# Reshaping a minibinder for a Cyanovirin-N domain protein

The target is a Cyanovirin-N domain-containing protein from the fungal family Podosporaceae. The sequence used here may represent one domain of it.

Target sequence: MQLSTLLVGALSLLAPGASAWSLTGYMDVQNCNVQSQSNYRIIEGASNLNSCFNFQQSMPGTSCRAYSNGGLNYGTCTSPGPAGPISVRARGTCRVYAEPNCQGTSKLVNHLQCAQLPGPMLIIPYQIVNSFTCTGK

The site spans several strands and their neighboring loops, mixing tyrosines and aliphatic side chains with positively charged arginines. Facing it is a helical minibinder of 76 residues.

Starting design: DDDDDDDDEEVRALYNQLMSSKDGFALLAKAAKAYRANPKSKRFSSITHYMIAKYILTEKQFKKLLALFLAKEAAQ

This is the structural model for those sequences.
Amino acid sequence: MQLSTLLVGALSLLAPGASAWSLTGYMDVQNCNVQSQSNYRIIEGASNLNSCFNFQQSMPGTSCRAYSNGGLNYGTCTSPGPAGPISVRARGTCRVYAEPNCQGTSKLVNHLQCAQLPGPMLIIPYQIVNSFTCTGK
Amino acid sequence: DDDDDDDDEEVRALYNQLMSSKDGFALLAKAAKAYRANPKSKRFSSITHYMIAKYILTEKQFKKLLALFLAKEAAQ
Repeated sequence: MQLSTLLVGALSLLAPGASAWSLTGYMDVQNCNVQSQSNYRIIEGASNLNSCFNFQQSMPGTSCRAYSNGGLNYGTCTSPGPAGPISVRARGTCRVYAEPNCQGTSKLVNHLQCAQLPGPMLIIPYQIVNSFTCTGK
Repeated sequence: DDDDDDDDEEVRALYNQLMSSKDGFALLAKAAKAYRANPKSKRFSSITHYMIAKYILTEKQFKKLLALFLAKEAAQ
């Protein structure tokens, strides 16, 4: 089967240990409800890479891919990048934070669960994630 | 070892979930159709990326998921 040709090449630098955690950040949808025009990023790291990472900054040691139009267009993440996501989902276990440097309001993101930081008002029920840390499963 | 077993269980569970829902089945069928037409196409890669993002799959898991669907089609 040739399923691997395109996708494997993009991630082969991390393949020997397989990524132990990933964080998918959905830039423009709540509740991880990805749409055909959505923008999102997938950030991956080895299980022992447990440092704090900041959106809008480089994330040394990670693999980061940015997707637009629901995955039709994609590339490596730029640094500095756009503002952080409004909803996230993890493989492994992550914690997301409202402020840079893993500060402020935070929420645990369990394996395969979607999370949002609480917003300031009922009609604005989310905050942008500015930083995160993850551990492998 | 345990990670591979967990991947298989996660993929099998998702496969059953998708096959039991109208939208899930349609996505799998669309992915399979695009794969058969040209696995190197932007159409296939776009559907692949969308499903990975929607269901939080690894690339390995997506390949297994698609293989399950293709095998079921071939058996019919």

Everything said here about structures and binding comes from computational prediction, not measurement. In each round, a script applies one or more swaps to the working design, meaning the best one so far. Swapped residues always belong to the binder.

## Round 1: H49→N/A71→K

H49, in helix 3, rests against target Y67, G71 and Y74 and makes backbone-mediated hydrogen bonds with target Y40 and G71. A71, in helix 4, has no steady target contact. The double mutant is predicted to bind more avidly than the start, and becomes the working design.

N49 keeps the hydrogen bonds and most of the packing but lets go of Y74, and the pose shifts. K71 finds no lasting partner. The compact amide may fit better, though neither swap is tested alone.

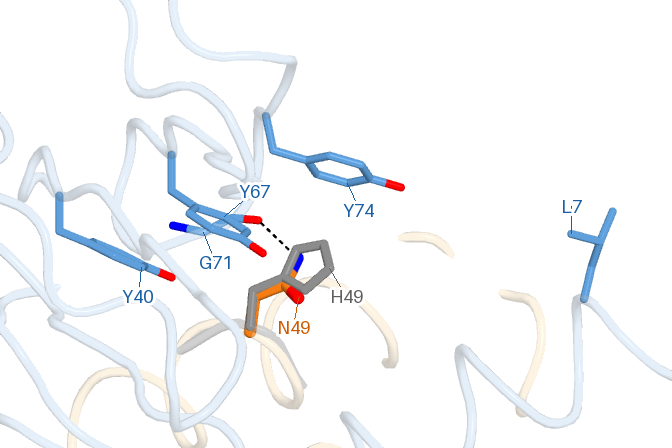
H49→N near target L7, Y40, Y67, G71 and Y74, with the old side chain gray, the new one orange and target residues blue. These views use one predicted model apiece and draw its polar contacts as dashes; a bond that most other predictions lack is treated as absent in the text.

## Round 2: E59→P

E59 sits in helix 4 without consistently touching the target. With E59→P applied, predicted binding is greatly reduced, and the swap is dropped.

No reliable pose emerges. Proline restricts the backbone and lacks an amide hydrogen, so it may distort the junction with the preceding interface loop.

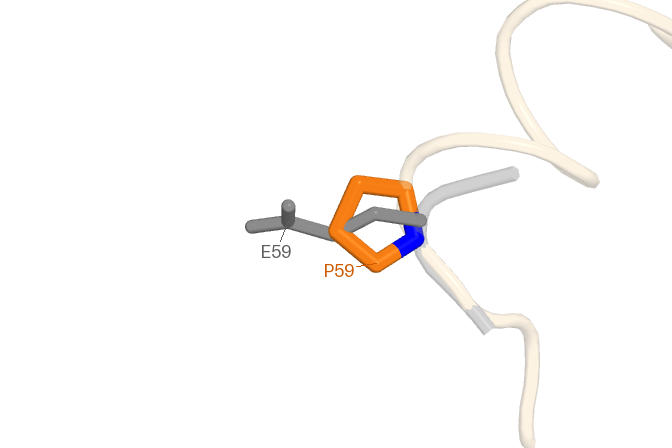
E59→P, with no target residue close enough to draw.

## Round 3: D7→Q

D7, in helix 1, forms a salt bridge with target R91. Modeling suggests that the binder loses affinity upon D7→Q, so aspartate stays.

Q7 holds no steady contact. A neutral amide probably cannot replace the attraction between a carboxylate and arginine.

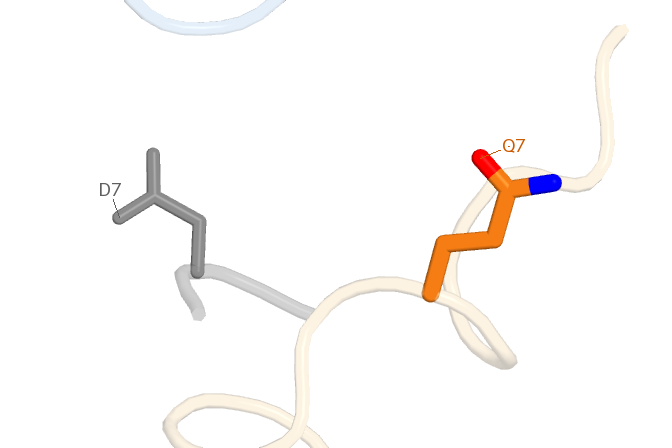
D7→Q, with the old binder laid onto the new pose and no target residue near enough to show.

## Round 4: Y50→L

Y50, in helix 3, leans on target V34. The Y50→L mutant is expected to bind far less avidly than the working design, and is set aside.

Its placement on the target is uncertain. Leucine is hydrophobic too, so the ring's reach and flat face may be what matters.

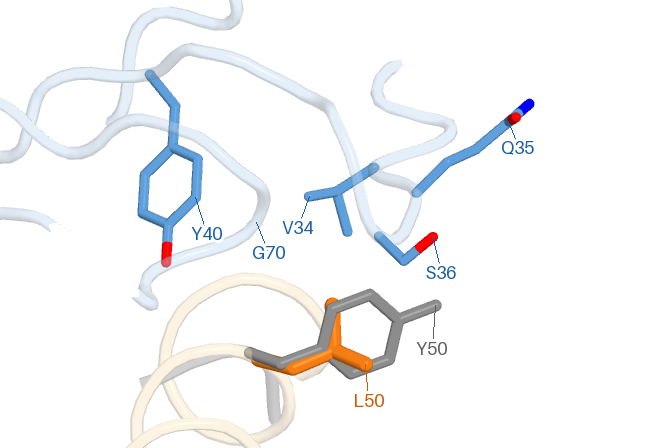
Y50→L beside target V34, Q35, S36, Y40 and G70.

## Round 5: I56→L

I56, in the loop between helices 3 and 4, lies against target R89, R91 and L112 and makes a backbone hydrogen bond with R91. With I56→L applied, computed binding falls sharply, and the swap is rejected.

The variant has no dependable pose. Leucine is the same size but branches farther from the backbone, which might crowd the loop's approach to R91.

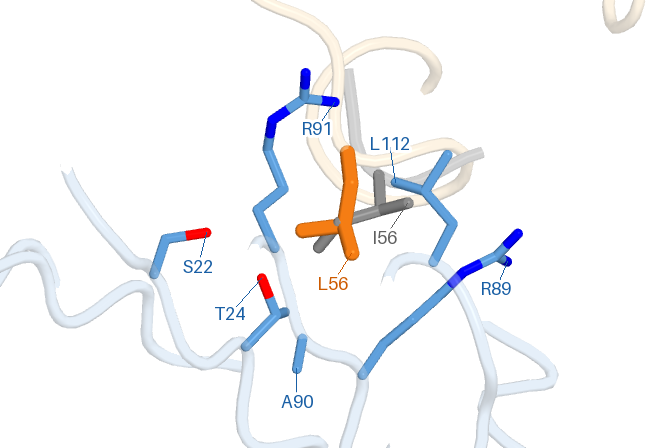
I56→L among target T24, R89, R91 and L112.

## Round 6: E10→Q/I56→N

E10, in helix 1, forms a salt bridge with target R91 and a hydrogen bond with target H111. I56 meets the same arginine from the loop. Modeling suggests a large loss of affinity, so neither swap is kept.

The complex is too uncertain to read. Lost charge or a poorly accommodated amide in the loop could be responsible, and this round cannot separate them.

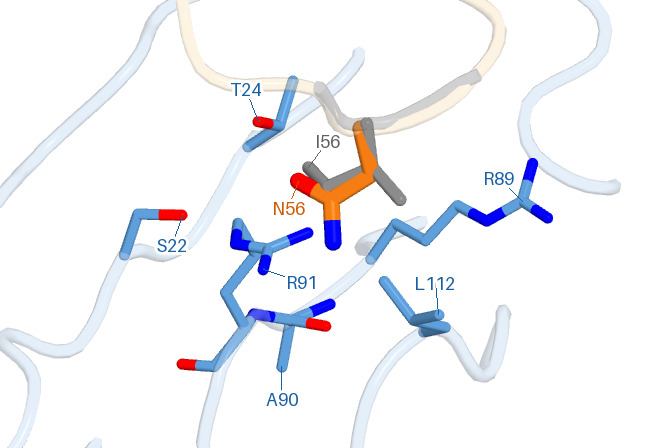
I56→N laid onto the earlier pose, near target T24, R89, R91 and L112.

## Round 7: I56→K

I56 contacts target L112 and the arginines R89 and R91. The I56→K mutant is predicted to bind far less avidly, and is discarded.

No convincing pose is found. A long, positive side chain could both crowd this spot and repel the arginines.

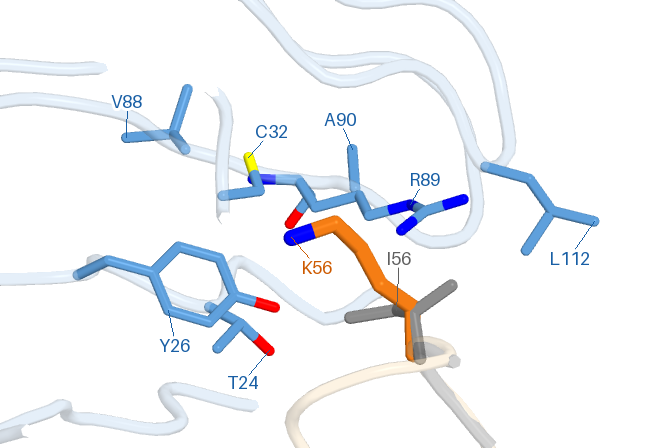
I56→K laid onto the earlier pose, near target T24, Y26, R89 and L112.

## Round 8: E10→D

E10 reaches both R91 and H111 on the target. With E10→D applied, modeled binding is much weaker, so glutamate remains.

The binder cannot be placed with confidence. Aspartate keeps the charge but is one methylene shorter, suggesting that reach matters here.

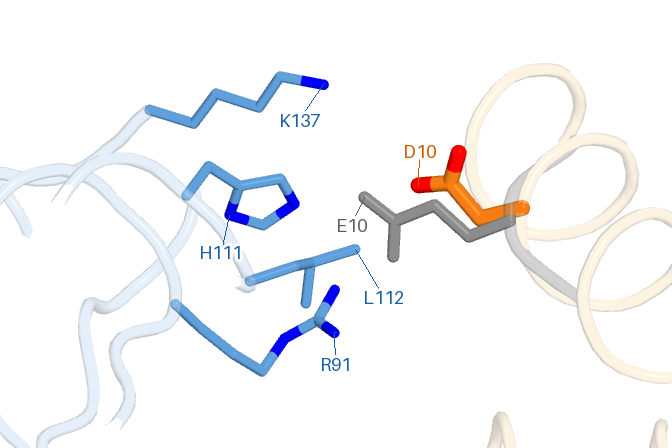
E10→D laid onto the earlier pose, with target R91, H111, L112 and K137.

## Round 9: N49→F

N49 hydrogen-bonds with target Y40 and G71 and nestles against target Y67. Modeling suggests that affinity drops steeply upon N49→F, and asparagine is retained.

There is no trustworthy pose. Unlike histidine and asparagine, phenylalanine has no side-chain hydrogen-bonding group, and it may also be too bulky.

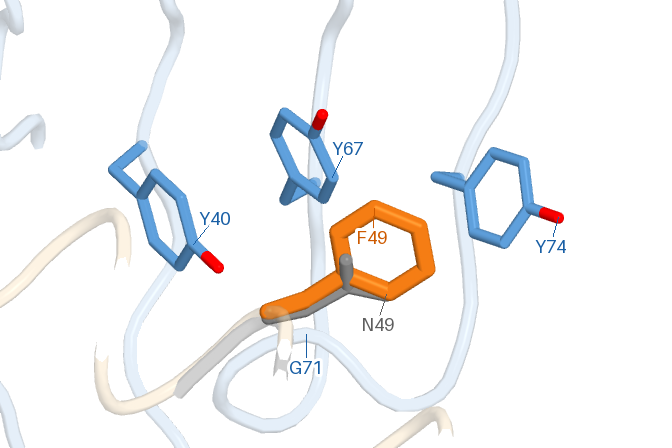
N49→F laid onto the earlier pose, among target Y40, Y67, G71 and Y74.

## Round 10: A53→I

A53, in helix 3, sits against target Y40 and makes a backbone hydrogen bond with target Y26. The A53→I mutant is expected to bind far less avidly, so alanine stays.

The pose is unresolved. A branched side chain probably holds the helix too far from these tyrosines.

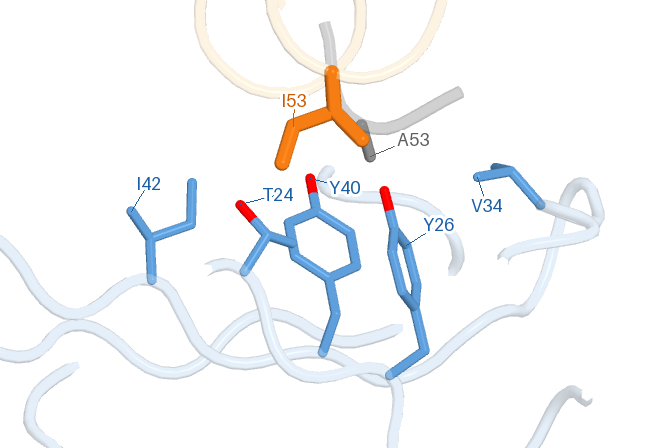
A53→I beside target T24, Y26, V34, Y40 and I42.

## Round 11: M19→I

M19, in helix 1, has no regular partner on the target. With M19→I applied, predicted binding is roughly maintained, and the working design is unchanged.

I19 has no such partner either. Elsewhere, binder K54 loses its backbone hydrogen bond with target R89, apparently at little cost.

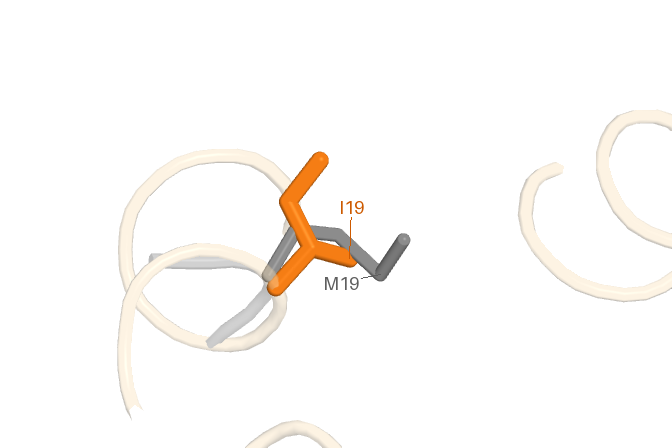
M19→I, with the old binder laid onto the new pose and no target residue within drawing range.

## Round 12: D6→N/A53→E

D6, in helix 1, makes no steady target contact, while A53 meets target Y26 and Y40. Modeling suggests that the binder loses much of its affinity, and both swaps are dropped.

No clear pose emerges. Crowding at position 53 would agree with round 10, but a contribution from D6→N cannot be excluded.

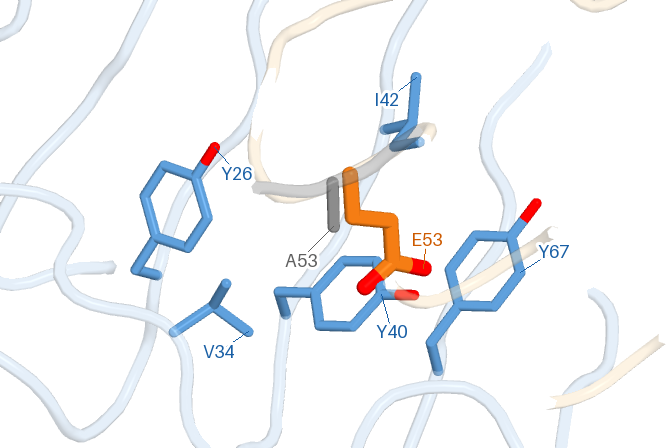
A53→E laid onto the earlier pose, near target Y26, V34, Y40, I42 and Y67.

## Round 13: Q61→M

Q61, in helix 4, hydrogen-bonds with target R91. The Q61→M mutant is predicted to bind more avidly, and becomes the working design.

M61 now lies against R91, while binder T58 loses its packing there. Flexible methionine may suit the arginine's aliphatic stem or flat face, with binder D7 and E10 already supplying polar partners.

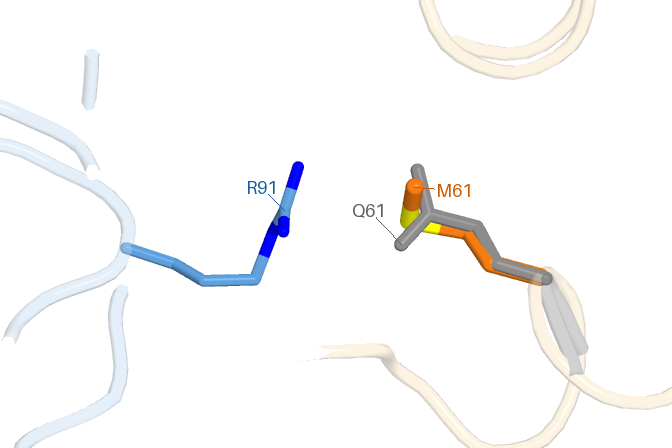
Q61→M beside target R91, with the old binder laid onto the new pose.

## Round 14: T58→V

The loop residue T58 now only grazes target R91. With T58→V applied, computed binding is reduced, so threonine stays.

V58 makes similarly marginal contact, so the interface does not explain the loss. The threonine hydroxyl might help cap the start of helix 4.

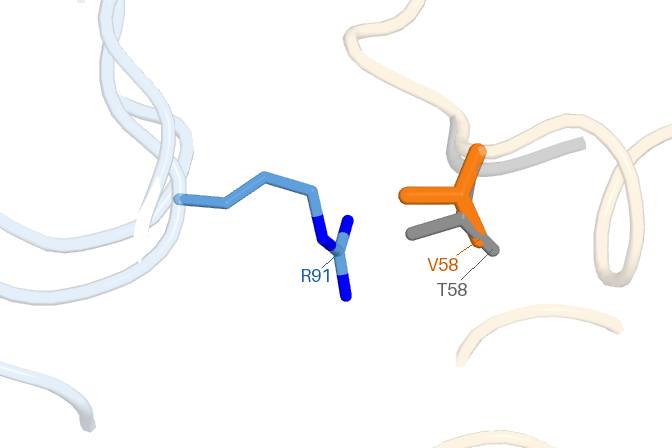
T58→V next to target R91.

## Round 15: K63→Y

K63, in helix 4, rests on target L7. Modeling suggests a large loss of affinity upon K63→Y, and the swap is rejected.

Y63 has no lasting target contact. A rigid ring may not settle where flexible lysine does, although the lost contact hardly explains so large a drop.

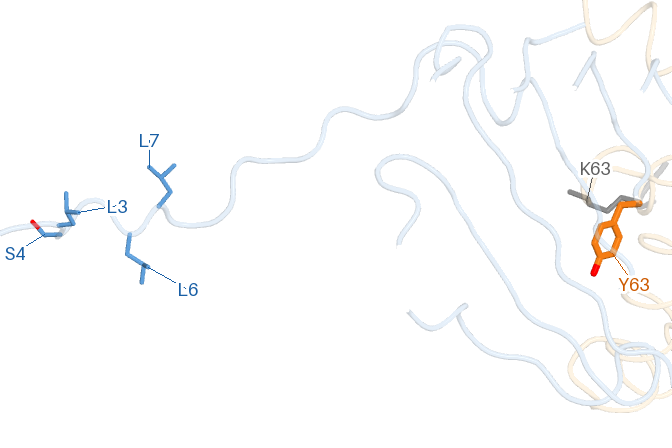
K63→Y near target L3, S4, L6 and L7.

## Round 16: I56→G

I56 currently touches target T24, R89, R91 and L112, alongside its backbone hydrogen bond with R91. The I56→G mutant is expected to bind more avidly, and is carried forward.

G56 keeps only the hydrogen bond, and binder K54 loses its backbone bond with target R89. Given how leucine and lysine fare, backbone placement may matter more here than side-chain packing. Isoleucine seems to be accommodated, while glycine may let the loop turn with less strain.

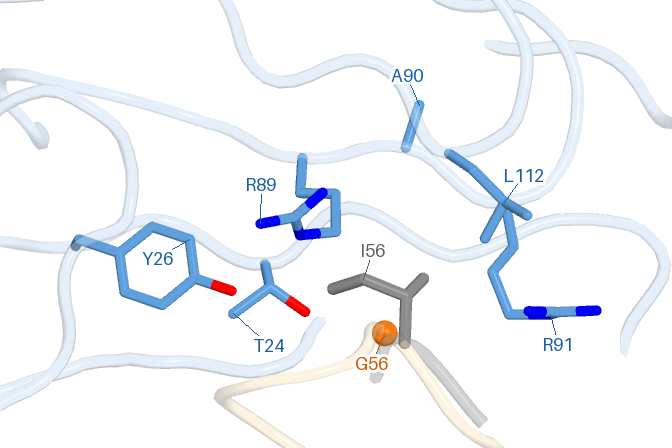
I56→G among target T24, Y26, R89, R91 and L112.

## Round 17: S46→G

S46, in helix 3, sits against target L72. With S46→G applied, predicted binding is enhanced, and the swap joins the working design.

G46 only brushes target G70, G71 and L72. These light contacts do not explain the gain, but removing the side chain may give that target loop more room.

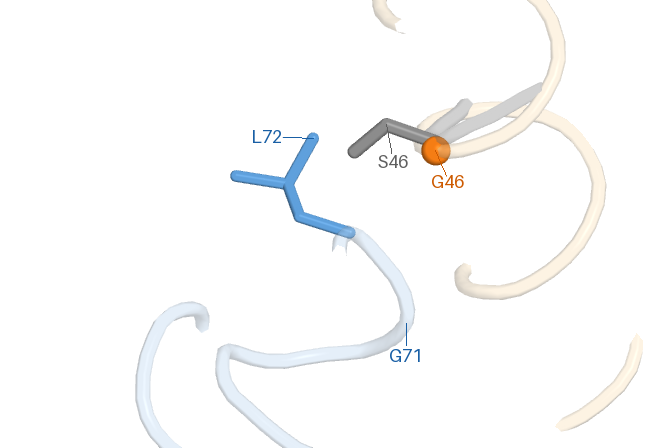
S46→G beside target G71 and L72.

## The final design: S46→G/H49→N/I56→G/Q61→M/A71→K

The best design overall is: DDDDDDDDEEVRALYNQLMSSKDGFALLAKAAKAYRANPKSKRFSGITNYMIAKYGLTEKMFKKLLALFLKKEAAQ

It is predicted to bind far better than the start, and its interface is modeled with confidence. Target L72 is now met by binder K42.

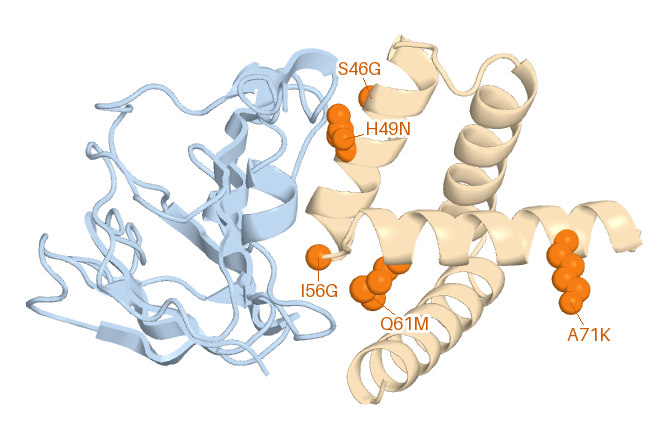
The final complex, with the target pale blue, the binder pale orange and side chains that differ from the start as orange spheres.

## What this target wants

The predictions favor a binder that surrounds target R91. That means negative charge at binder position 7, glutamate's charge and reach at 10, methionine at 61, and glycine at 56 bonding through its backbone. Threonine is preferred to valine at nearby position 58.

Along helix 3, they favor a close fit to the target's tyrosine-rich surface and adjoining loops: glycine at 46, a compact hydrogen-bonding asparagine at 49 and a small alanine at 53, with tyrosine at 50 covering target V34 and Q35. Asparagine's edge over histidine remains unproven, since it arrives together with A71→K.

The models argue against bulky hydrophobic residues at binder positions 49 and 53, leucine at 50, leucine or lysine at 56, and neutralizing D7 or shortening E10. They also disfavor proline at 59 and tyrosine at 63, even though neither position belongs to the final interface.